Q: The target is the NinG protein from Chryseobacterium: MITAELRSKYKGRSIESLIDTLQKLVNAKVRKRDSKDGYFICISCDEMKPVQQMNAGHYFAKEFYKSVRFDLDNMHGQCVRCNKYLSANLIPYRSNLLLKIGEHRLRQLEQKAALKNFKFSRDFLIEQIEKYKHEKY

The starting binder is this nanobody, numbered sequentially along its chain: EVQLVESGGGLVQPGGSLTLSCAASGSIFSNNYMAWYRQAPGKKRELVAGINYAGSTYYMDSVKGRFTISRDNAKNSVYLQMNSLRAEDTAVYYCAAFNREDIPTFDYWGQGTLVTVSS

In silico complex, binder last:
């Protein structure tokens, strides 16, 4: 629920700027969640790698699946090679995602991703930004 | 229920070698990552080496080229070959197993085996 005060706080910001801000906050959350002792396990290749090689990789591509773009079940630690050079390496991504979050959460994610014509409102973005700012770590 | 038992620790001179072994019982070994951690007195426990079921390995920088982690899935065992040992390698070494399940996370630890590198 967005107050007039919160809406005013962001009034000079474009939708694109709000999306970028929210993406950075969600990426930081994913990186914290998926790392341990300076390493992570790539969701696609299943290799242990240093956190310096970690991206917050999307299973359902953020460009086509806006309804799940900021969904934490849709974003996992993924090494640079799999994310950038293997076009997200999605077949093993799905297999490992099933093991990581289980069948029920994966089905819920798939149902949410199938939602057509989702659009980001300013109020939605502001609400999500405020949520993640207060949840830090 | 997984139980991990380490062996192979002991006293060794600088430049020497030791092989640590870890036997796992009763586990779903195919879903588990295996790792060796170590803890020196007054220090935080640190990851030394890790290995997934397929044999892909990870090493902390200070042990690369000196330590080799391996596993034998048929024996439910993981090994750490430690060569060119240095005084700073002195620590209690722990075998650990974990899976990728998000919640609950199950971490299993052995009791540890002491490695002392001293002249």
């Amino acid at each position: 629920m967005i107050t007039a005060e919160l809406r005013s706080k962001y009034k000079g910001r474009s939708i694109e700027s709000l999306i970028d801000t929210l993406q950075k906050l969600v990426n930081a959350k994913v990186r914290k969640r998926d790392s341990k002792d300076g390493y992570f396990i790539c969701i696609s290749c299943d290799e242990m790698k240093p956190v310096q090689q970690m991206n917050a990789g999307h299973y359902f591509a953020k460009e086509f699946y806006k309804s799940v773009r900021f969904d934490l079940d849709n974003m996992h630690g993924q090494c640079v090679r799999c994310n950038k050079y293997l076009s997200a390496n999605l077949i093993p991504y799905r297999s490992n995602l099933l093991l990581k979050i289980g069948e029920h959460r994966l089905r819920q994610l798939e149902q949410k991703a199938a939602l057509k014509n989702f659009k980001f409102s300013r109020d939605f973005l502001i609400e999500q930004i405020e949520k993640y700012k207060h949840e830090k770590y | 229920e997984v139980q991990l038992v380490e062996s192979g620790g002991g006293l060794v001179q600088p430049g020497g070698s030791l092989t640590l072994s870890c036997a796992a019982s009763g586990s779903i070994f195919s879903n588990n990552y295996m790792a060796w951690y170590r803890q020196a007195p007054g220090k935080k426990r640190e990851l030394v080496a890790g290995i997934n079921y397929a044999g892909s390995t990870y090493y902390m920088d200070s042990v690369k080229g000196r330590f080799t982690i391996s596993r034998d899935n048929a024996k439910n065992s993981v090994y750490l070959q430690m060569n060119s040992l240095r005084a700073e390698d002195t620590a209690v070494y722990y075998c650990a197993a974990f899976n990728r399940e998000d919640i609950p996370t199950f971490d299993y630890w052995g009791q540890g085996t002491l490695v002392t590198v001293s002249s």

A: Every structure and outcome here is a computed prediction, not a laboratory measurement.

Q: The first step makes Tyr58→Phe, Arg100→Met and Glu101→Leu in the binder. What happens?

A: Computed binding goes down, so the starting design remains the template, the best so far on which each step builds. In it, Tyr58 rests against the target's Tyr39, Met48, Lys49 and Pro50, Arg100 forms a salt bridge with target Asp46, and Glu101 only grazes the surface. The variant cannot be placed reliably, and no single substitution can be blamed.

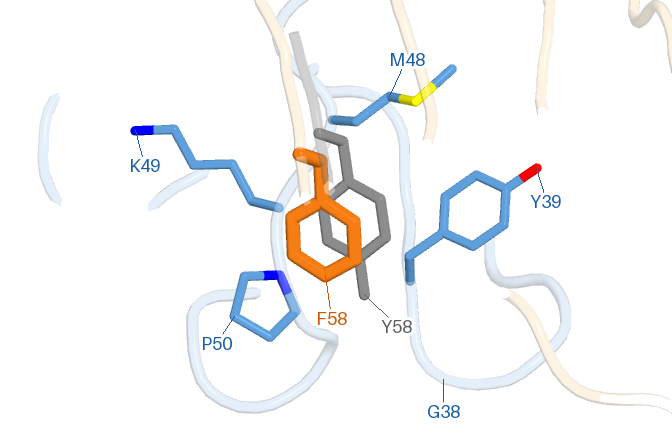
Tyr58→Phe near target Tyr39, Met48, Lys49 and Pro50, with the old side chain gray, the new one orange and target residues blue. The close-ups each come from a single predicted structure, whose polar contacts are dashed; the text goes by what most predictions agree on, which may be fewer bonds.

Q: What about Arg100→Ile alone?

A: The modelled interaction gets much weaker. This CDR3 arginine pairs with target Asp46 and leans on target Lys100. Isoleucine cannot form that salt bridge, which this template may depend on, though the variant has no dependable pose to inspect.

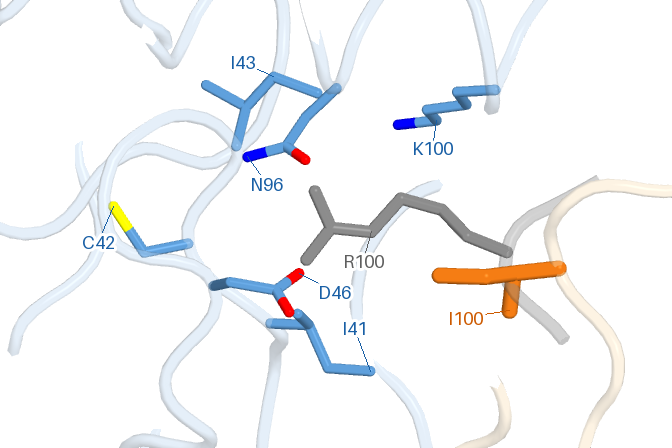
Arg100→Ile overlaid on the template's pose, near target Ile43, Asp46 and Lys100.

Q: And Asn52→Gly, in CDR2?

A: It is predicted to diminish binding sharply. Asn52 hydrogen-bonds to the backbone of target Asp46, and with glycine no convincing pose emerges. Removing the side chain rules out that bond and may also loosen the loop.

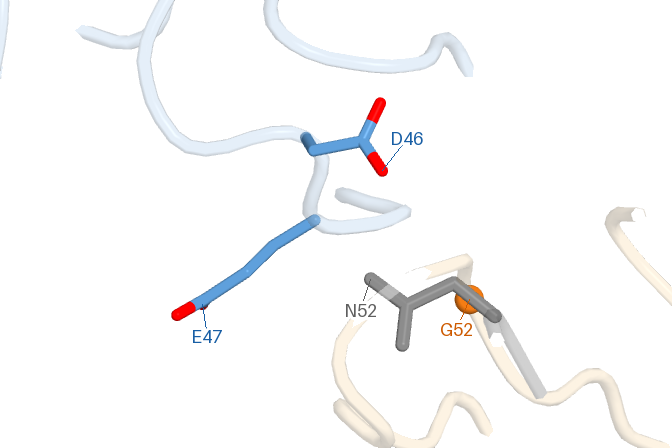
Asn52→Gly overlaid on the template's pose, beside target Asp46 and Glu47.

Q: How does Ile103→Phe fare in CDR3?

A: The modelled interaction gets much stronger, and this becomes the template. Isoleucine has no lasting contact, whereas phenylalanine lies against the target's Ser35, Lys36, Tyr39, Phe40 and Ile41. The broad ring seems to cover a partly hydrophobic patch that isoleucine cannot span. The binder's Arg100 also gains contact with target Ile43.

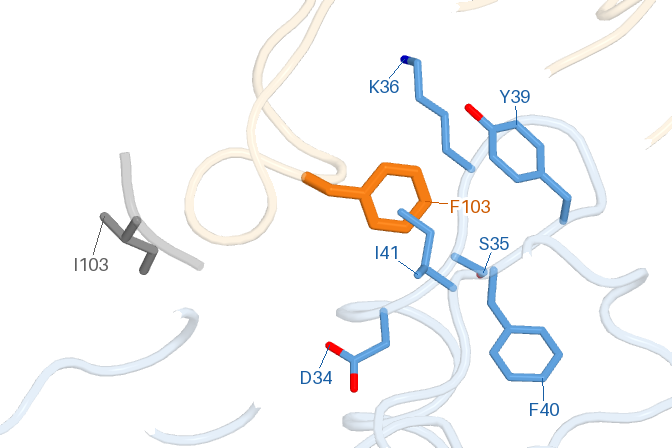
Ile103→Phe, with the earlier binder overlaid on the new pose, near target Ser35, Lys36, Tyr39, Phe40 and Ile41.

Q: What comes of Asn99→Thr with Asp102→Ser?

A: Computed binding goes up, and both join the template. Neither CDR3 position holds a steady contact with the target just before or after this step, so the contacts do not explain the gain.

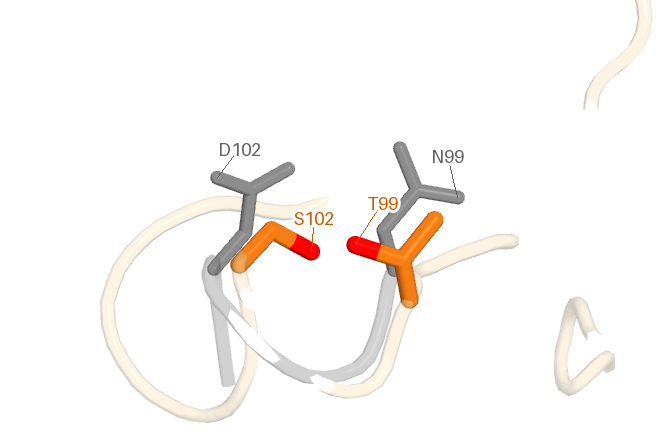
Asn99→Thr and Asp102→Ser, with no target residue near enough to draw.

Q: What does Tyr33→Asn do in CDR1?

A: Computed binding drops steeply. Tyr33 sits against target Ile41 and Asp46 and hydrogen-bonds to the latter, while the shorter asparagine only brushes Ile41. The binder's Tyr53 picks up Asp46, but its Arg100 loses packing against target Ile43, Leu99 and Lys100. The ring probably supports neighboring contacts as well as its own.

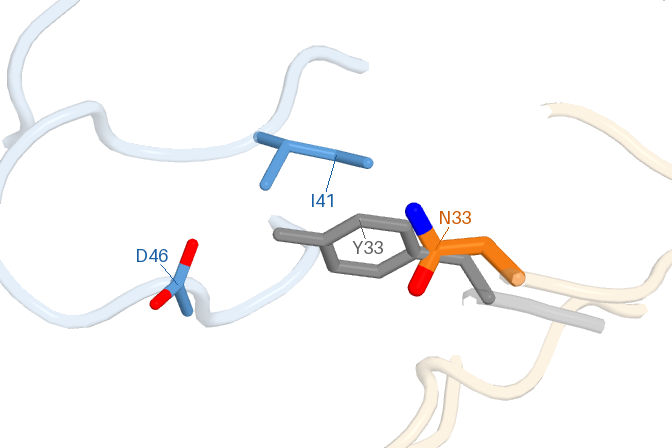
Tyr33→Asn beside target Ile41 and Asp46.

Q: And Tyr58→Gln, in CDR2?

A: The modelled interaction gets weaker. Tyrosine spans the target's Tyr39, Met48, Lys49 and Pro50, of which glutamine keeps only Met48. A flat ring likely covers this surface better than a flexible polar chain.

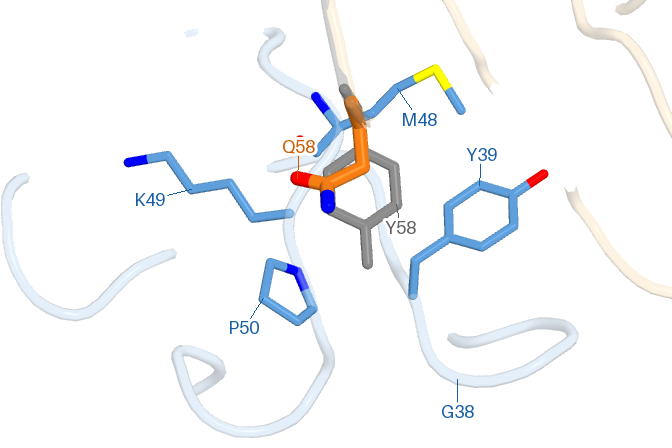
Tyr58→Gln near target Tyr39, Met48, Lys49 and Pro50.

Q: What follows from Asn31→Arg, in CDR1?

A: Predicted binding stays about level, so the template keeps Asn31. Asparagine merely skims target Leu99, and arginine makes a salt bridge with target Asp46. That may add little because the binder's Tyr33, Asn52 and Arg100 already engage this aspartate.

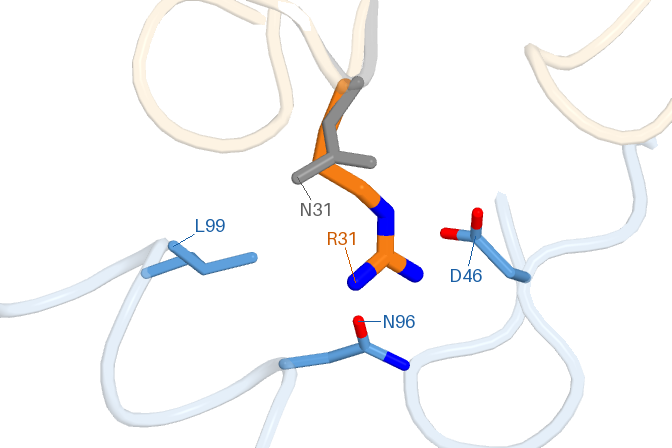
Asn31→Arg near target Asp46, Asn96 and Leu99.

Q: How about Pro104→Ser, in CDR3?

A: Computed binding is essentially unchanged, and proline stays. It nestles against the target's Arg33, Ser35 and Lys36, whereas serine only grazes Arg33 and Lys36. The binder's Phe103 trades target Phe40 for Asp34, and its Arg100 sheds some contacts. It is unclear why these losses cost so little.

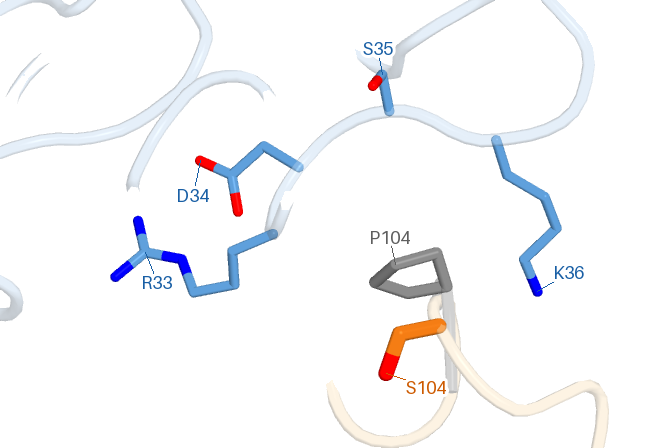
Pro104→Ser alongside target Arg33, Asp34, Ser35 and Lys36.

Q: Suppose Tyr33→Ile, Tyr58→Asn and Arg100→Ser come together?

A: They are predicted to diminish binding greatly, leaving no trustworthy pose. Both tyrosine rings go, along with an arginine that pairs with target Asp46 and hydrogen-bonds to the backbone of target Ile41 and Cys42. Each loss could contribute, but their shares cannot be separated.

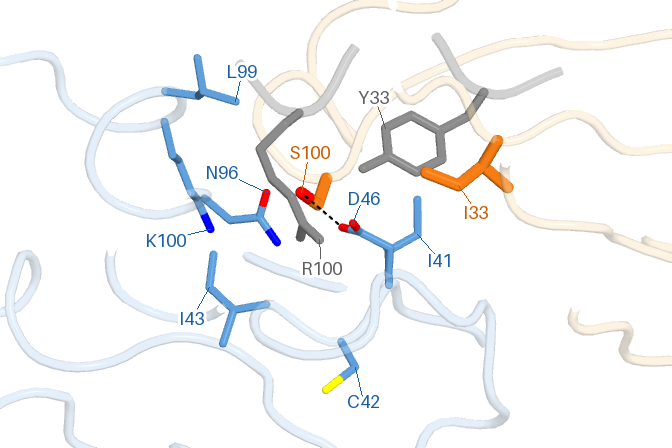
Arg100→Ser and Tyr33→Ile near target Ile41, Cys42, Ile43 and Asp46.

Q: What about Ile51→Asn with Phe98→Ser?

A: The modelled interaction gets far weaker. Binder position 51, in CDR2, skims target Met48 either way. In CDR3, Phe98 presses against target Tyr39 and Ile41, while serine holds no contact. The binder's Arg100 also loses target Ile41, and its Tyr37 stops packing against target Asp37. The missing ring is a plausible cause, though a polar residue at 51 could also unsettle the nanobody's fold.

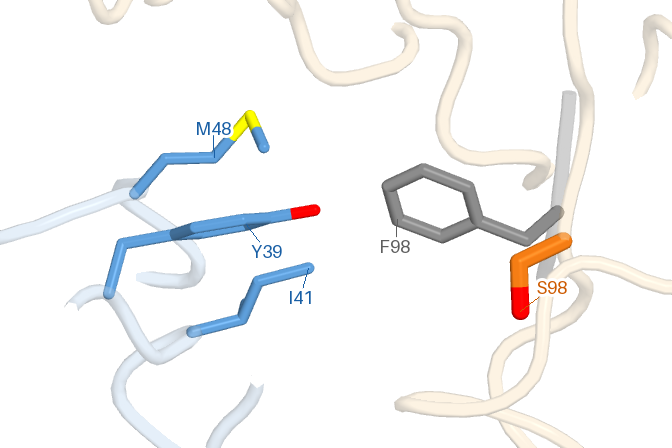
Phe98→Ser near target Tyr39, Ile41 and Met48.

Q: And Asn31→Trp with Phe103→Tyr?

A: Computed binding goes down. Trp31 finds no steady partner. Tyr103 keeps most of phenylalanine's packing and hydrogen-bonds to the backbone of target Asp34 and Ile41, while the binder's Arg100 loses its own bond to Ile41. The new bonds may not repay the cost of burying a hydroxyl, but the tryptophan could also be responsible.

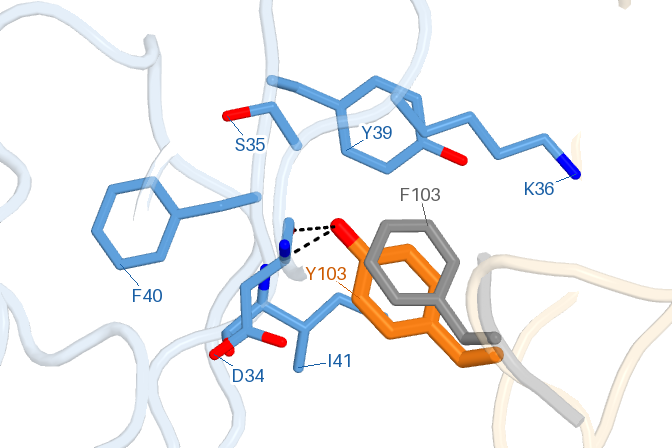
Phe103→Tyr among target Asp34, Lys36, Tyr39, Phe40 and Ile41.

Q: What do Arg100→Ile, Thr105→Asn and Asp107→Ile do together in CDR3?

A: They are predicted to boost binding, and all three enter the template. Ile100 gives up arginine's salt bridge and backbone bonds and rests against target Ile43 and Asn96. Ile107 replaces a salt bridge to target Lys36 with packing, and position 105 stays uninvolved. The binder's Tyr33 and Leu47 now reach target Met48, and its Ser56 meets target Glu47.

Arg100→Ile alone is very costly in the starting design, so context matters. Perhaps Phe103 or the accompanying substitutions make arginine's polar bonds dispensable.

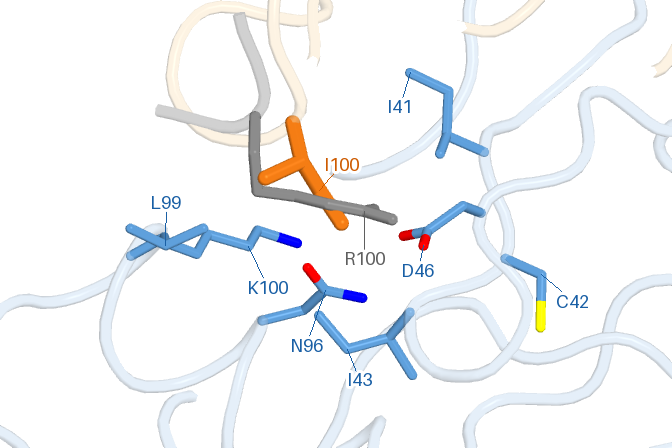
Arg100→Ile near target Ile43, Asp46 and Asn96.

Q: What if Ile100→Arg and Phe103→Ile restore those starting residues?

A: Computed binding falls a long way. Arg100 regains its salt bridge with target Asp46, but Ile103 touches only target Ile41, and the hydrogen bond from binder Tyr37 to target Tyr39 disappears. Given the large effect of Ile103→Phe alone, losing the ring is probably the main cause.

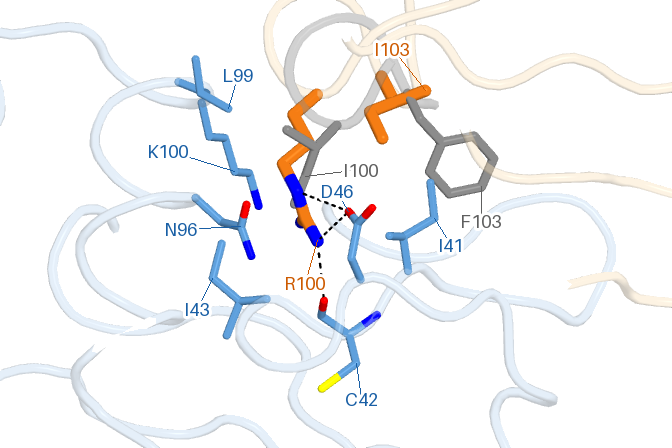
Ile100→Arg and Phe103→Ile, with target Ile41, Cys42, Ile43 and Asp46.

Q: How do Tyr53→Pro, Glu101→Ala and Pro104→Gln turn out?

A: The modelled interaction gets weaker. Binder position 53 still lacks a steady contact, and 101 still grazes target Leu99 and Lys100. Gln104 hydrogen-bonds to the backbone of target Arg33 and Ser35 but lacks proline's packing against Ser35 and Lys36, and binder Phe103 loses Ser35 too. Adding or removing a proline could reshape either loop, so the cause stays open.

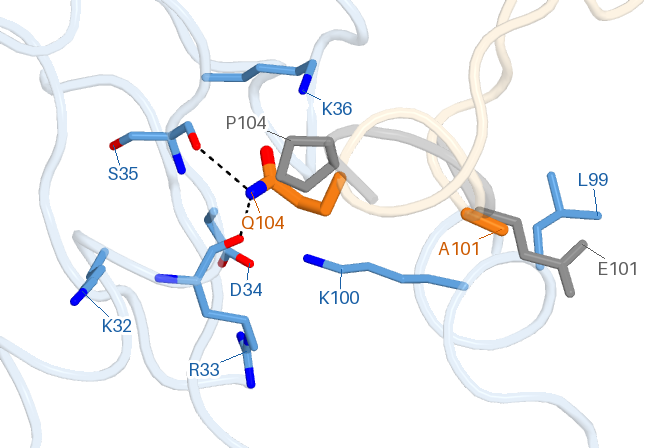
Pro104→Gln and Glu101→Ala, with target Arg33, Ser35, Lys36, Leu99 and Lys100.

Q: And Gly50→Tyr, Thr99→Val and Ile100→Phe?

A: This step is predicted to diminish binding heavily. In the template, Gly50 lightly touches target Met48, Thr99 has no steady partner, and Ile100 meets target Ile43 and Asn96. The larger rings might crowd the interface, but without a reliable pose that is conjecture.

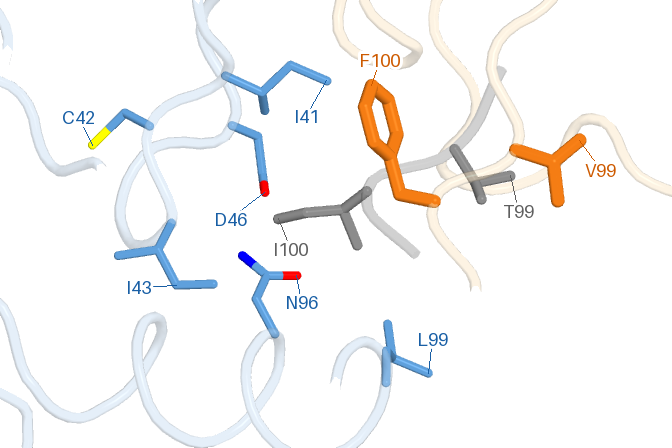
Ile100→Phe and Thr99→Val overlaid on the template's pose, near target Ile41, Ile43 and Asn96.

Q: What does Glu101→Asp do?

A: Computed binding goes down sharply, and the variant has no convincing placement. Glu101 only brushes target Leu99 and Lys100, so its contacts do not account for this. Holding the same charge closer to the backbone might alter the shape of CDR3.

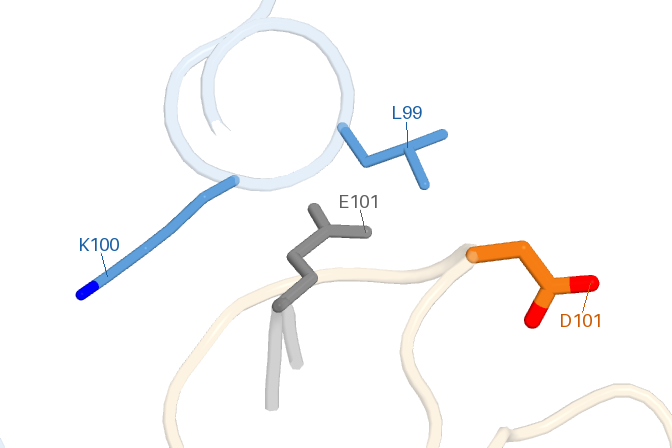
Glu101→Asp overlaid on the template's pose, beside target Leu99 and Lys100.

Q: Which design comes out best overall?

A: It is the template carrying Asn99→Thr, Arg100→Ile, Asp102→Ser, Ile103→Phe, Thr105→Asn and Asp107→Ile. Its interface is confidently modelled, and its predicted binding is far stronger than the starting design's: EVQLVESGGGLVQPGGSLTLSCAASGSIFSNNYMAWYRQAPGKKRELVAGINYAGSTYYMDSVKGRFTISRDNAKNSVYLQMNSLRAEDTAVYYCAAFTIESFPNFIYWGQGTLVTVSS

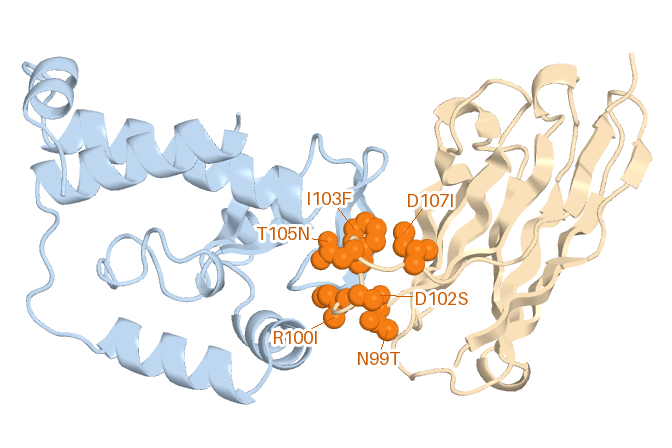
The whole final complex, with the target pale blue, the binder pale orange and side chains that differ from the start as orange spheres.

Q: So what does this target want from a binder?

A: The predictions favor aromatic rings around the target's Tyr39, Ile41 and Met48. The binder's Phe103 gives the clearest gain, Tyr33 and Tyr58 each outperform a smaller polar replacement, and Phe98 probably belongs with them. They also favor hydrogen bonds from binder Asn52 and Tyr33 to target Asp46. In the best design, framework Tyr37 bonds to target Asp37 and Tyr39, and framework Leu47 adds hydrophobic packing.

With Phe103 present, isoleucines at binder positions 100 and 107 can stand in for salt bridges, at least alongside Asn105. The predictions argue against shrinking the interface rings, removing the Asn52 side chain or shortening Glu101 to aspartate and, less certainly, against added bulk at 50 and 100. A new salt bridge or hydrogen bond does not by itself ensure stronger computed binding.